Reading a minibinder's interface, one mutant at a time

The target is a cystatin domain-containing protein from Protostomia: MSAIGGTGAMKEATDEIQMICKSVKDAVESKLNKTFSEFQATSFKSQVVAGVNYFIKVHVGAGEHLHLRVYKPLPGQGELSLHSVQEGKTGADEIMFF

The starting design is a 91-residue minibinder: QNEEEEFSEEELDRQFERLKRRLAKIAKRLVRLLRKRGYEELAELAEEVYEDFQEFAMEKFENGEYDNETAAEHRNQLNNYEDLYEAVIAQ

Backbone model:
């Protein structure tokens, strides 16, 4: 398994990752001007920074996936924020840094 | 403009050994600090990310695939761990 793009090994989504996705769903929908009836994290990679960047693969129905970059600051230093979104992904597309 | 130079195989071998040692040292210090400060979940994540990267870097080196790009990624991991350590100390 390759870590090209340098954030770590791919992991299957956990309950915590699903909660993170739920918390940024409105921001994703606003940024893309879309509404998703299905919005399920399937896998992710983590990157240590002054906090954590999560790079999350999200299934949004009909095989379409998004890759999200979400920043989680240190406890007490702010709230989760959506950094960026990549559209037009398949389940087979590897999560890369962006 | 070009902030990185291409490094010889000998230089890359030395960088691998130095970066491996330094990353291991800061990762252990960081995990210990995070647990001391009560950031148990972040400590577990930092330890897991470190172990995954160490395995990746070792495989690249052992397979003769540790190149300029891999070394840059290795330095970035070290810098990121040092940055988190300093951020926690600053609290």
């Amino acid at each position: 398994m390759s870590a090209i793009g340098g954030t770590g090994a791919m992991k299957e989504a956990t309950d915590e990752i699903q909660m993170i996705c739920k918390s940024v769903k409105d921001a994703v929908e606003s940024k893309l001007n879309k509404t998703f009836s299905e919005f399920q994290a399937t896998s992710f990679k983590s990157q240590v920074v002054a906090g954590v960047n999560y790079f999350i693969k999200v299934h949004v129905g009909a095989g379409e996936h998004l890759h999200l970059r979400v920043y989680k600051p240190l406890p007490g230093q702010g709230e989760l924020s959506l950094h960026s979104v990549q559209e037009g992904k398949t389940g087979a597309d590897e999560i890369m840094f962006f | 403009q070009n902030e990185e130079e291409e490094f010889s195989e000998e230089e890359l071998d030395r960088q691998f050994e130095r970066l491996k040692r330094r990353l291991a040292k800061i990762a252990k210090r960081l995990v210990r600090l995070l647990r001391k400060r009560g950031y148990e979940e972040l400590a577990e994540l930092a330890e897991e990310v470190y172990e995954d990267f160490q395995e990746f870097a070792m495989e690249k080196f052992e397979n003769g695939e540790y190149d300029n790009e891999t070394a840059a990624e290795h330095r970035n991991q070290l810098n990121n761990y040092e940055d988190l350590y300093e951020a926690v100390i600053a609290q």

The site on the target includes a glycine-rich loop from Ala3 to Lys11, helical Glu16, a strand and loop from Ser46 to Tyr54, and a loop carrying Leu74, Pro75 and Gln77. The binder faces it mainly with its second and third helices.

Every structure and outcome here is computed, and no affinity has been measured. Each mutant is made from the baseline, the best design so far, and compared with it. Residues belong to the binder unless assigned to the target.

Q: What happens with Glu73Asn and Asn80Gln, both in the third helix?

A: Computed binding drops sharply, and the model cannot place the mutant reliably. In the baseline, Glu73 only grazes the target's glycine-rich loop, while Asn80 rests on target Val48 and hydrogen-bonds to its backbone. A longer amide might spoil that fit, but either replacement could be responsible.

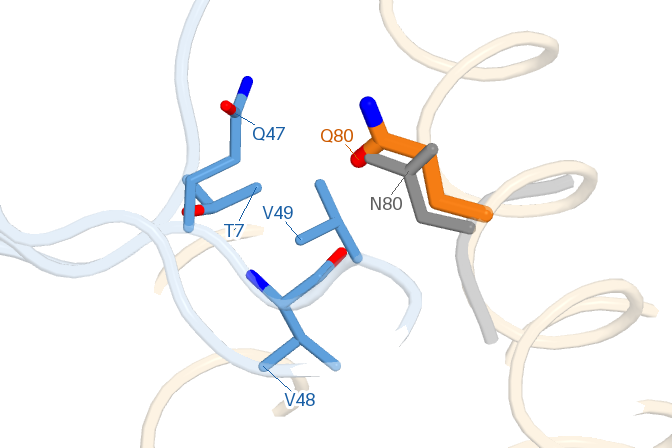
Asn80Gln near target Gln47, Val48 and Val49, with the old side chain gray, the new one orange and the target blue. Dashes in these pictures mark polar contacts in a single prediction; only those that persist from model to model count as bonds in the text.

Q: What about Tyr39Thr with Asn80Glu?

A: This pair is expected to reduce affinity greatly, again with no trustworthy structure. Threonine lacks the ring that loop residue Tyr39 lays against target Pro75, and glutamate lacks asparagine's hydrogen-bond donor. Either loss could matter.

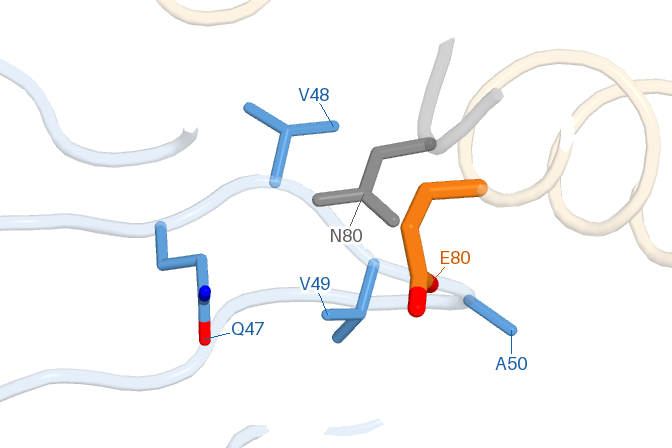
Asn80Glu beside target Gln47, Val48, Val49 and Ala50.

Q: How does a mutant with Leu42Tyr, Asn76Lys and Asn80Gln fare?

A: Computed binding goes far down. In the second helix, Leu42 only brushes target Val52 and Leu74, whereas tyrosine lies against Val52 and the target's Lys72 to Pro75 stretch, bonding to the backbone of Pro73. Lys76, like the asparagine before it, hardly reaches target Gln47. Gln80 loses the bond to target Val48. The added contacts do not rescue this combination, and the starting design remains the baseline.

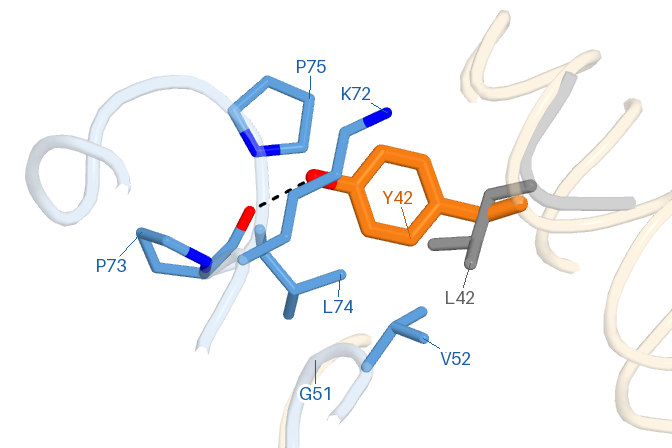
Leu42Tyr beside target Val52, Lys72, Pro73, Leu74 and Pro75.

Q: What follows from Leu19Ile and Tyr39Trp?

A: Computed binding goes up, and both replacements enter the baseline. Position 19, in the first helix, has no lasting target contact either way. Trp39 still rests on target Pro75, and its broader ring plausibly covers the proline better, though the pair is not separated. Elsewhere, Val49 and Asp52 now meet target Gly8 and Phe53 meets target Gly6, while Asn80 stops packing against target Val48.

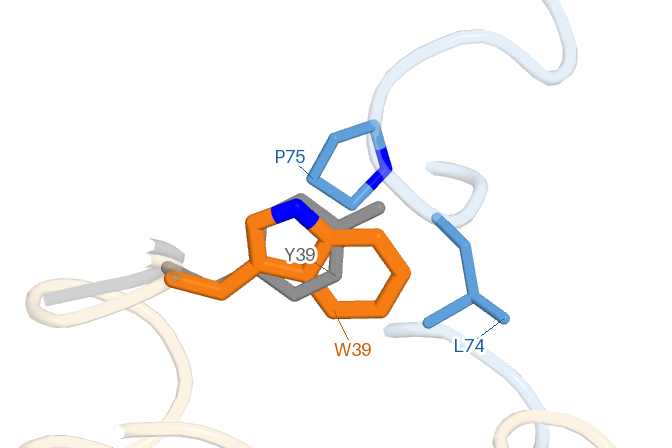
Tyr39Trp next to target Leu74 and Pro75.

Q: Where do Leu42Tyr, Val49Ala and Gln91Asn lead?

A: A large fall in affinity is predicted. Tyr42 again makes broad contact, and terminal Asn91 turns a glancing approach into a bond to the backbone of target Pro75. But Val49, in the second helix, sits against target Gly8, Ser46 and Val48, and alanine gives up that packing. Asp52 also loses its contact with target Gly8 and its bond to target Ala9. Loosening here may outweigh the gains nearby.

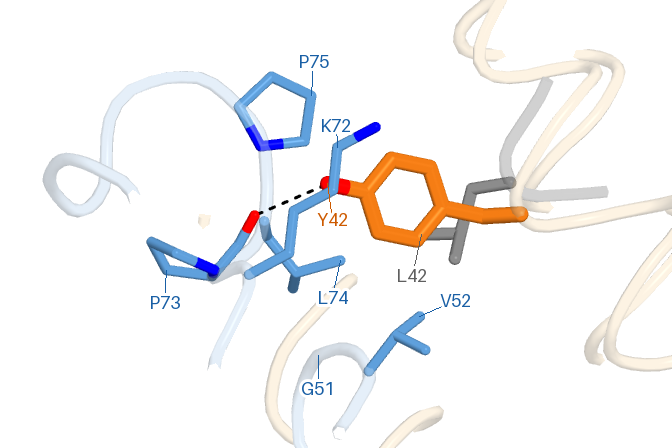
Leu42Tyr with target Val52 and Lys72 through Pro75.

Q: Suppose the replacements are Ala46Glu, Leu84Val and Val88Phe?

A: Computed binding falls steeply, and the binder's placement becomes uncertain. In the baseline, Ala46 lies just within reach of target Val48. On the third helix, Leu84 contacts target Ala50 and Leu74, and Val88 skims that same leucine. A charge near a nonpolar surface or a bulky ring could each interfere, but no cause is isolated.

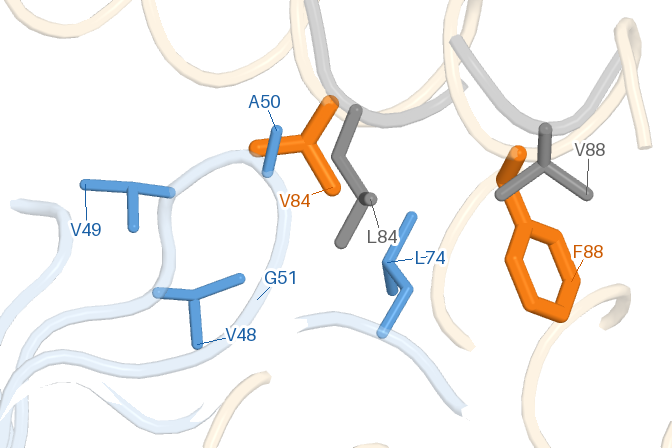
Leu84Val and Val88Phe near target Val48, Val49, Ala50 and Leu74.

Q: What do Leu42Val, Ala72Val and Asn76Asp do together?

A: They are expected to reduce affinity substantially. Val42 stays at the fringe of the interface, and position 72 stays clear of the target. In this baseline, Asn76 lies against target Ile4 and bonds to its backbone, and Asp76 does neither. Aspartate has a similar shape but cannot donate a hydrogen bond, which may explain part of the loss.

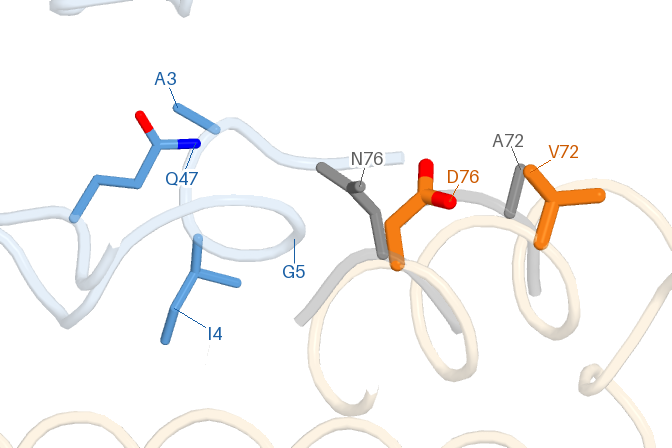
Asn76Asp and Ala72Val near target Ala3, Ile4, Gly5 and Gln47.

Q: And Leu42Glu with Glu73Asp?

A: Computed binding goes down. Glu42 makes firmer contact with target Pro75 than leucine does, while Asp73, like glutamate, only skirts the glycine-rich loop. No important contact disappears, so the cause is unclear, although a carboxylate may sit poorly in the nonpolar surroundings of position 42.

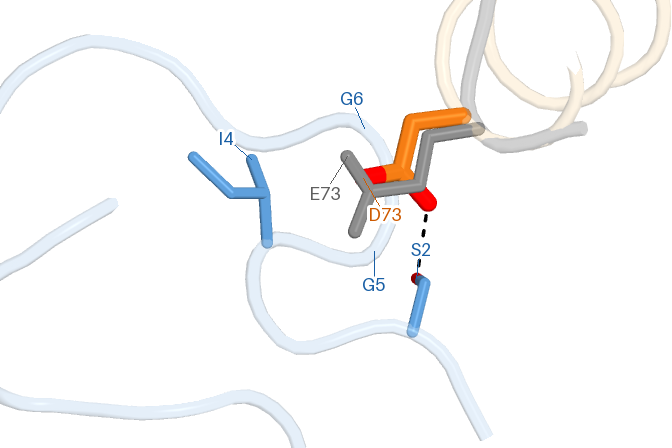
Glu73Asp beside target Ser2, Ile4, Gly5 and Gly6.

Q: What is the effect of Ala72Leu and Glu73Ser?

A: Computed binding holds about level, so the baseline stays. Leucine just reaches target Ile4, which alanine does not, and serine remains in light contact with the same loop. This edge of the interface appears to have some latitude.

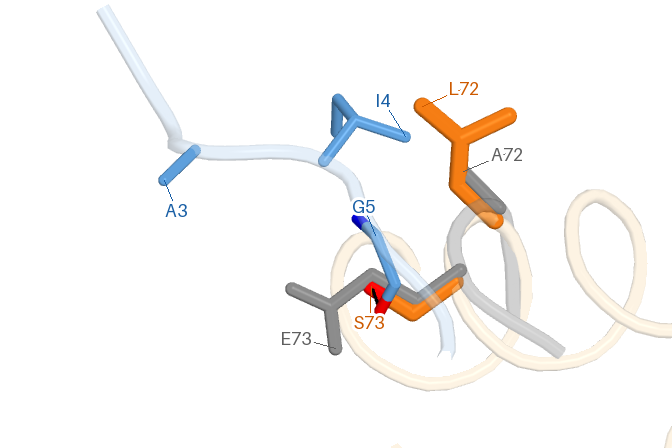
Glu73Ser and Ala72Leu near target Ala3, Ile4 and Gly5.

Q: How does the design respond to Asp52Gly and Gln77Ser?

A: Computed binding goes down by a wide margin. From the second helix, Asp52 nestles against target Gly8 and Ala9, bonds to the backbone of Ala9 and forms a salt bridge with target Lys11. Glycine loses all of this and can also destabilize a helix. Ser77 gives up only a faint touch on target Gly6, so Asp52Gly is the likelier cause.

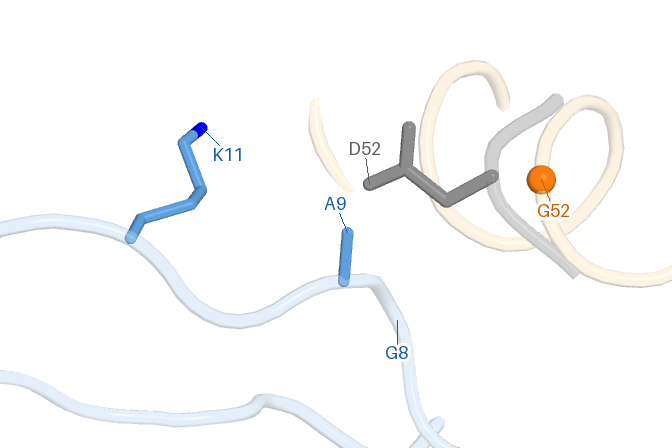
Asp52Gly beside target Gly8, Ala9 and Lys11.

Q: What comes of Phe53Tyr and Glu73Gln?

A: Predicted affinity is essentially unchanged, and neither replacement is kept. Tyrosine lies against target Gly6 as phenylalanine does, consistent with either flat ring suiting a residue that has no side chain. Gln73 settles more firmly on that glycine than glutamate does, without a net benefit.

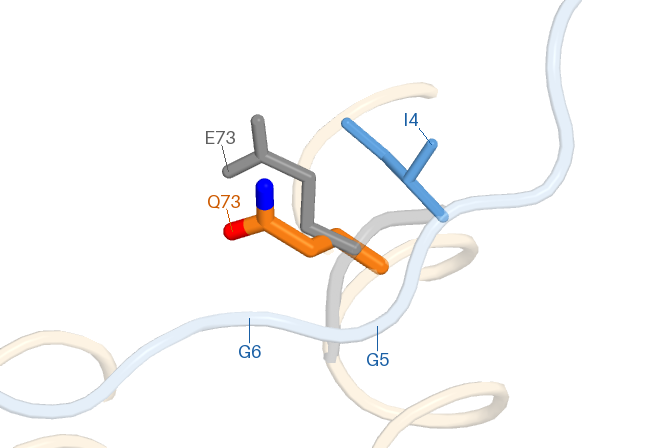
Glu73Gln near target Ile4, Gly5 and Gly6.

Q: What if Val49Phe is paired with Ala72Val?

A: Computed binding goes down heavily, and no dependable complex emerges. Ala72 has no regular target contact, whereas Val49 fits among target Gly8, Ser46 and Val48. A phenyl ring may be too large for that space, though Val72 could also contribute.

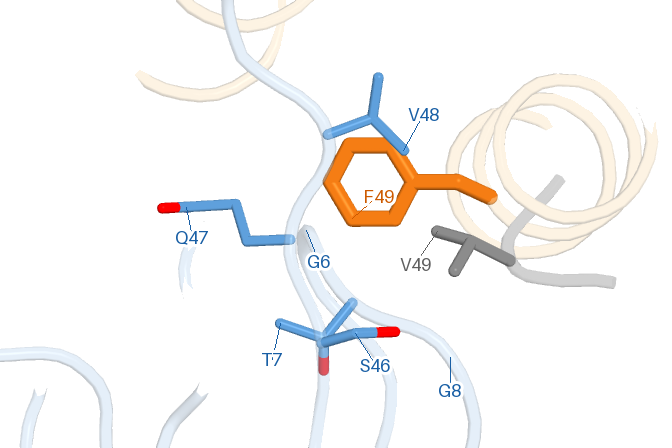
Val49Phe among target Gly6, Thr7, Gly8, Ser46 and Val48.

Q: How do Val49Ile, Tyr81Phe and Ile89Lys compare with the baseline?

A: They are expected to reduce affinity markedly. Phe81 keeps tyrosine's contact with target Val48, and position 89 remains off the interface. Ile49 shifts to target Ser46 and Gln47, leaving Gly8 and Val48, and Asp52 loses its contact with target Gly8 and its bond to target Ala9. Even one extra carbon at position 49 may disturb the local fit.

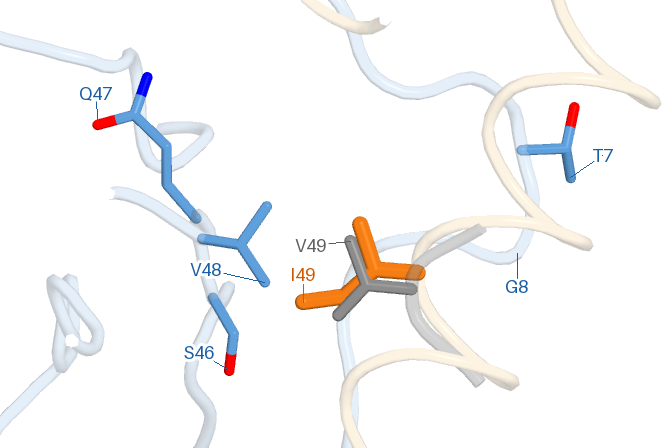
Val49Ile among target Gly8, Ser46, Gln47 and Val48.

Q: What results from Glu41Gln, Val49Ala and Glu73Ala?

A: Computed binding ends up far lower. Gln41, in the second helix, trades a like-charge encounter with target Glu16 for a hydrogen bond, and Ala73 remains peripheral. Ala49, however, scarcely reaches target Val48, and Asp52 again leaves target Gly8. Smaller and larger residues at position 49 have each accompanied large predicted losses, suggesting a close fit for valine, although none is tested alone.

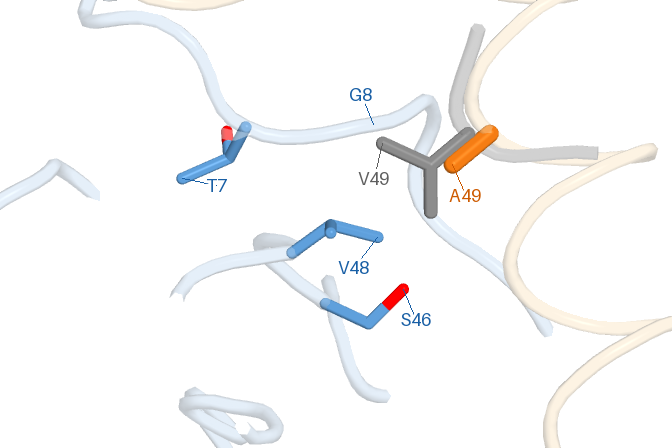
Val49Ala near target Thr7, Gly8, Ser46 and Val48.

Q: What happens with Phe56Glu and Leu84Ala?

A: These are expected to enhance affinity, and both join the baseline. Phe56, in the second helix, has no persistent contact by now, and glutamate only brushes target Ile4. Ala84 gives up leucine's packing on target Ala50 and Leu74, and Asn80 loses its bond to target Val48. In exchange, Val88 closes on target Leu74, and Gln91 bonds to the backbone of target Pro75 and rests against target Gln77. Alanine may let the helix end settle differently, but similar contacts appear in mutants that fare poorly, so they are not a full explanation.

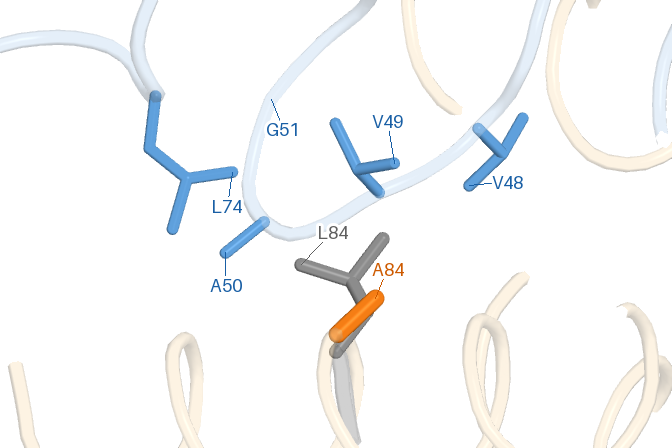
Leu84Ala near target Val48, Val49, Ala50 and Leu74.

Q: What about Lys20Glu, Thr70Asp and Glu73Ile?

A: Computed binding rises, and all three are kept. Position 20 is away from the target, and Asp70 loses threonine's slight touch on target Ile4. Glu73 packs against target Gly5 in this baseline, while isoleucine lightly spans target Ala3 through Gly6. The binder's Gln77 gains a bond to the backbone of target Gly6. That bond may help, but no single replacement can take the credit.

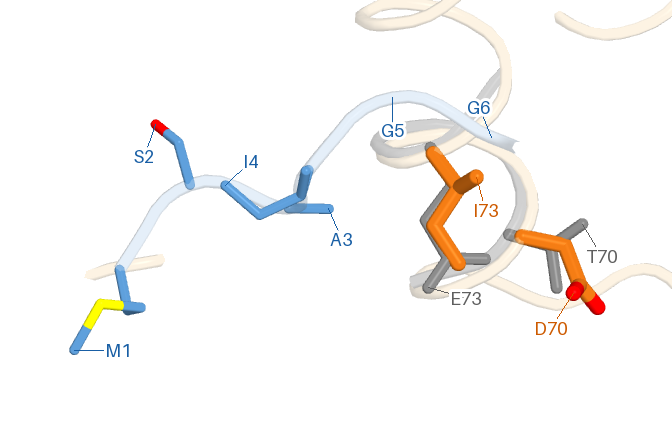
Glu73Ile and Thr70Asp beside target Met1 through Gly6.

This mutant is the best overall, with a confidently modelled interface and computed binding far above the start. It carries Leu19Ile, Lys20Glu, Tyr39Trp, Phe56Glu, Thr70Asp, Glu73Ile and Leu84Ala.

Its sequence is: QNEEEEFSEEELDRQFERIERRLAKIAKRLVRLLRKRGWEELAELAEEVYEDFQEEAMEKFENGEYDNEDAAIHRNQLNNYEDAYEAVIAQ

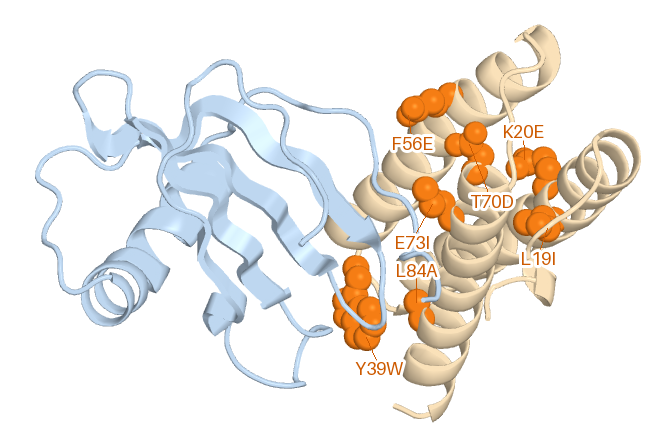
The final complex, with the target pale blue, the binder pale orange and side chains that differ from the start as orange spheres.

What does this target want from a binder? The predictions favor a nonpolar center, with valine at position 49, Leu45 against target Ser46, Val52 and Tyr54, and the ring of Tyr81 on target Val48. Beside it, acidic Glu48 and Asp52 pair with target Lys11. The glycine-rich loop takes an aromatic ring at position 53 and backbone hydrogen bonds from Asp52 and the amides Asn76 and Gln77. Trp39, Val88 and Gln91 hold the target's Leu74 to Gln77 loop. Alanine at 84 and isoleucine at 73 belong to favored combinations.

The predictions argue against resizing Val49, removing Asp52 or putting a charge at position 76. Replacing Leu42 or lengthening Asn80 also accompanies predicted losses, even though neither is a main contact in the final model. Since these replacements all come in groups, each warning is an inference, and extra contacts alone are no assurance of better computed binding.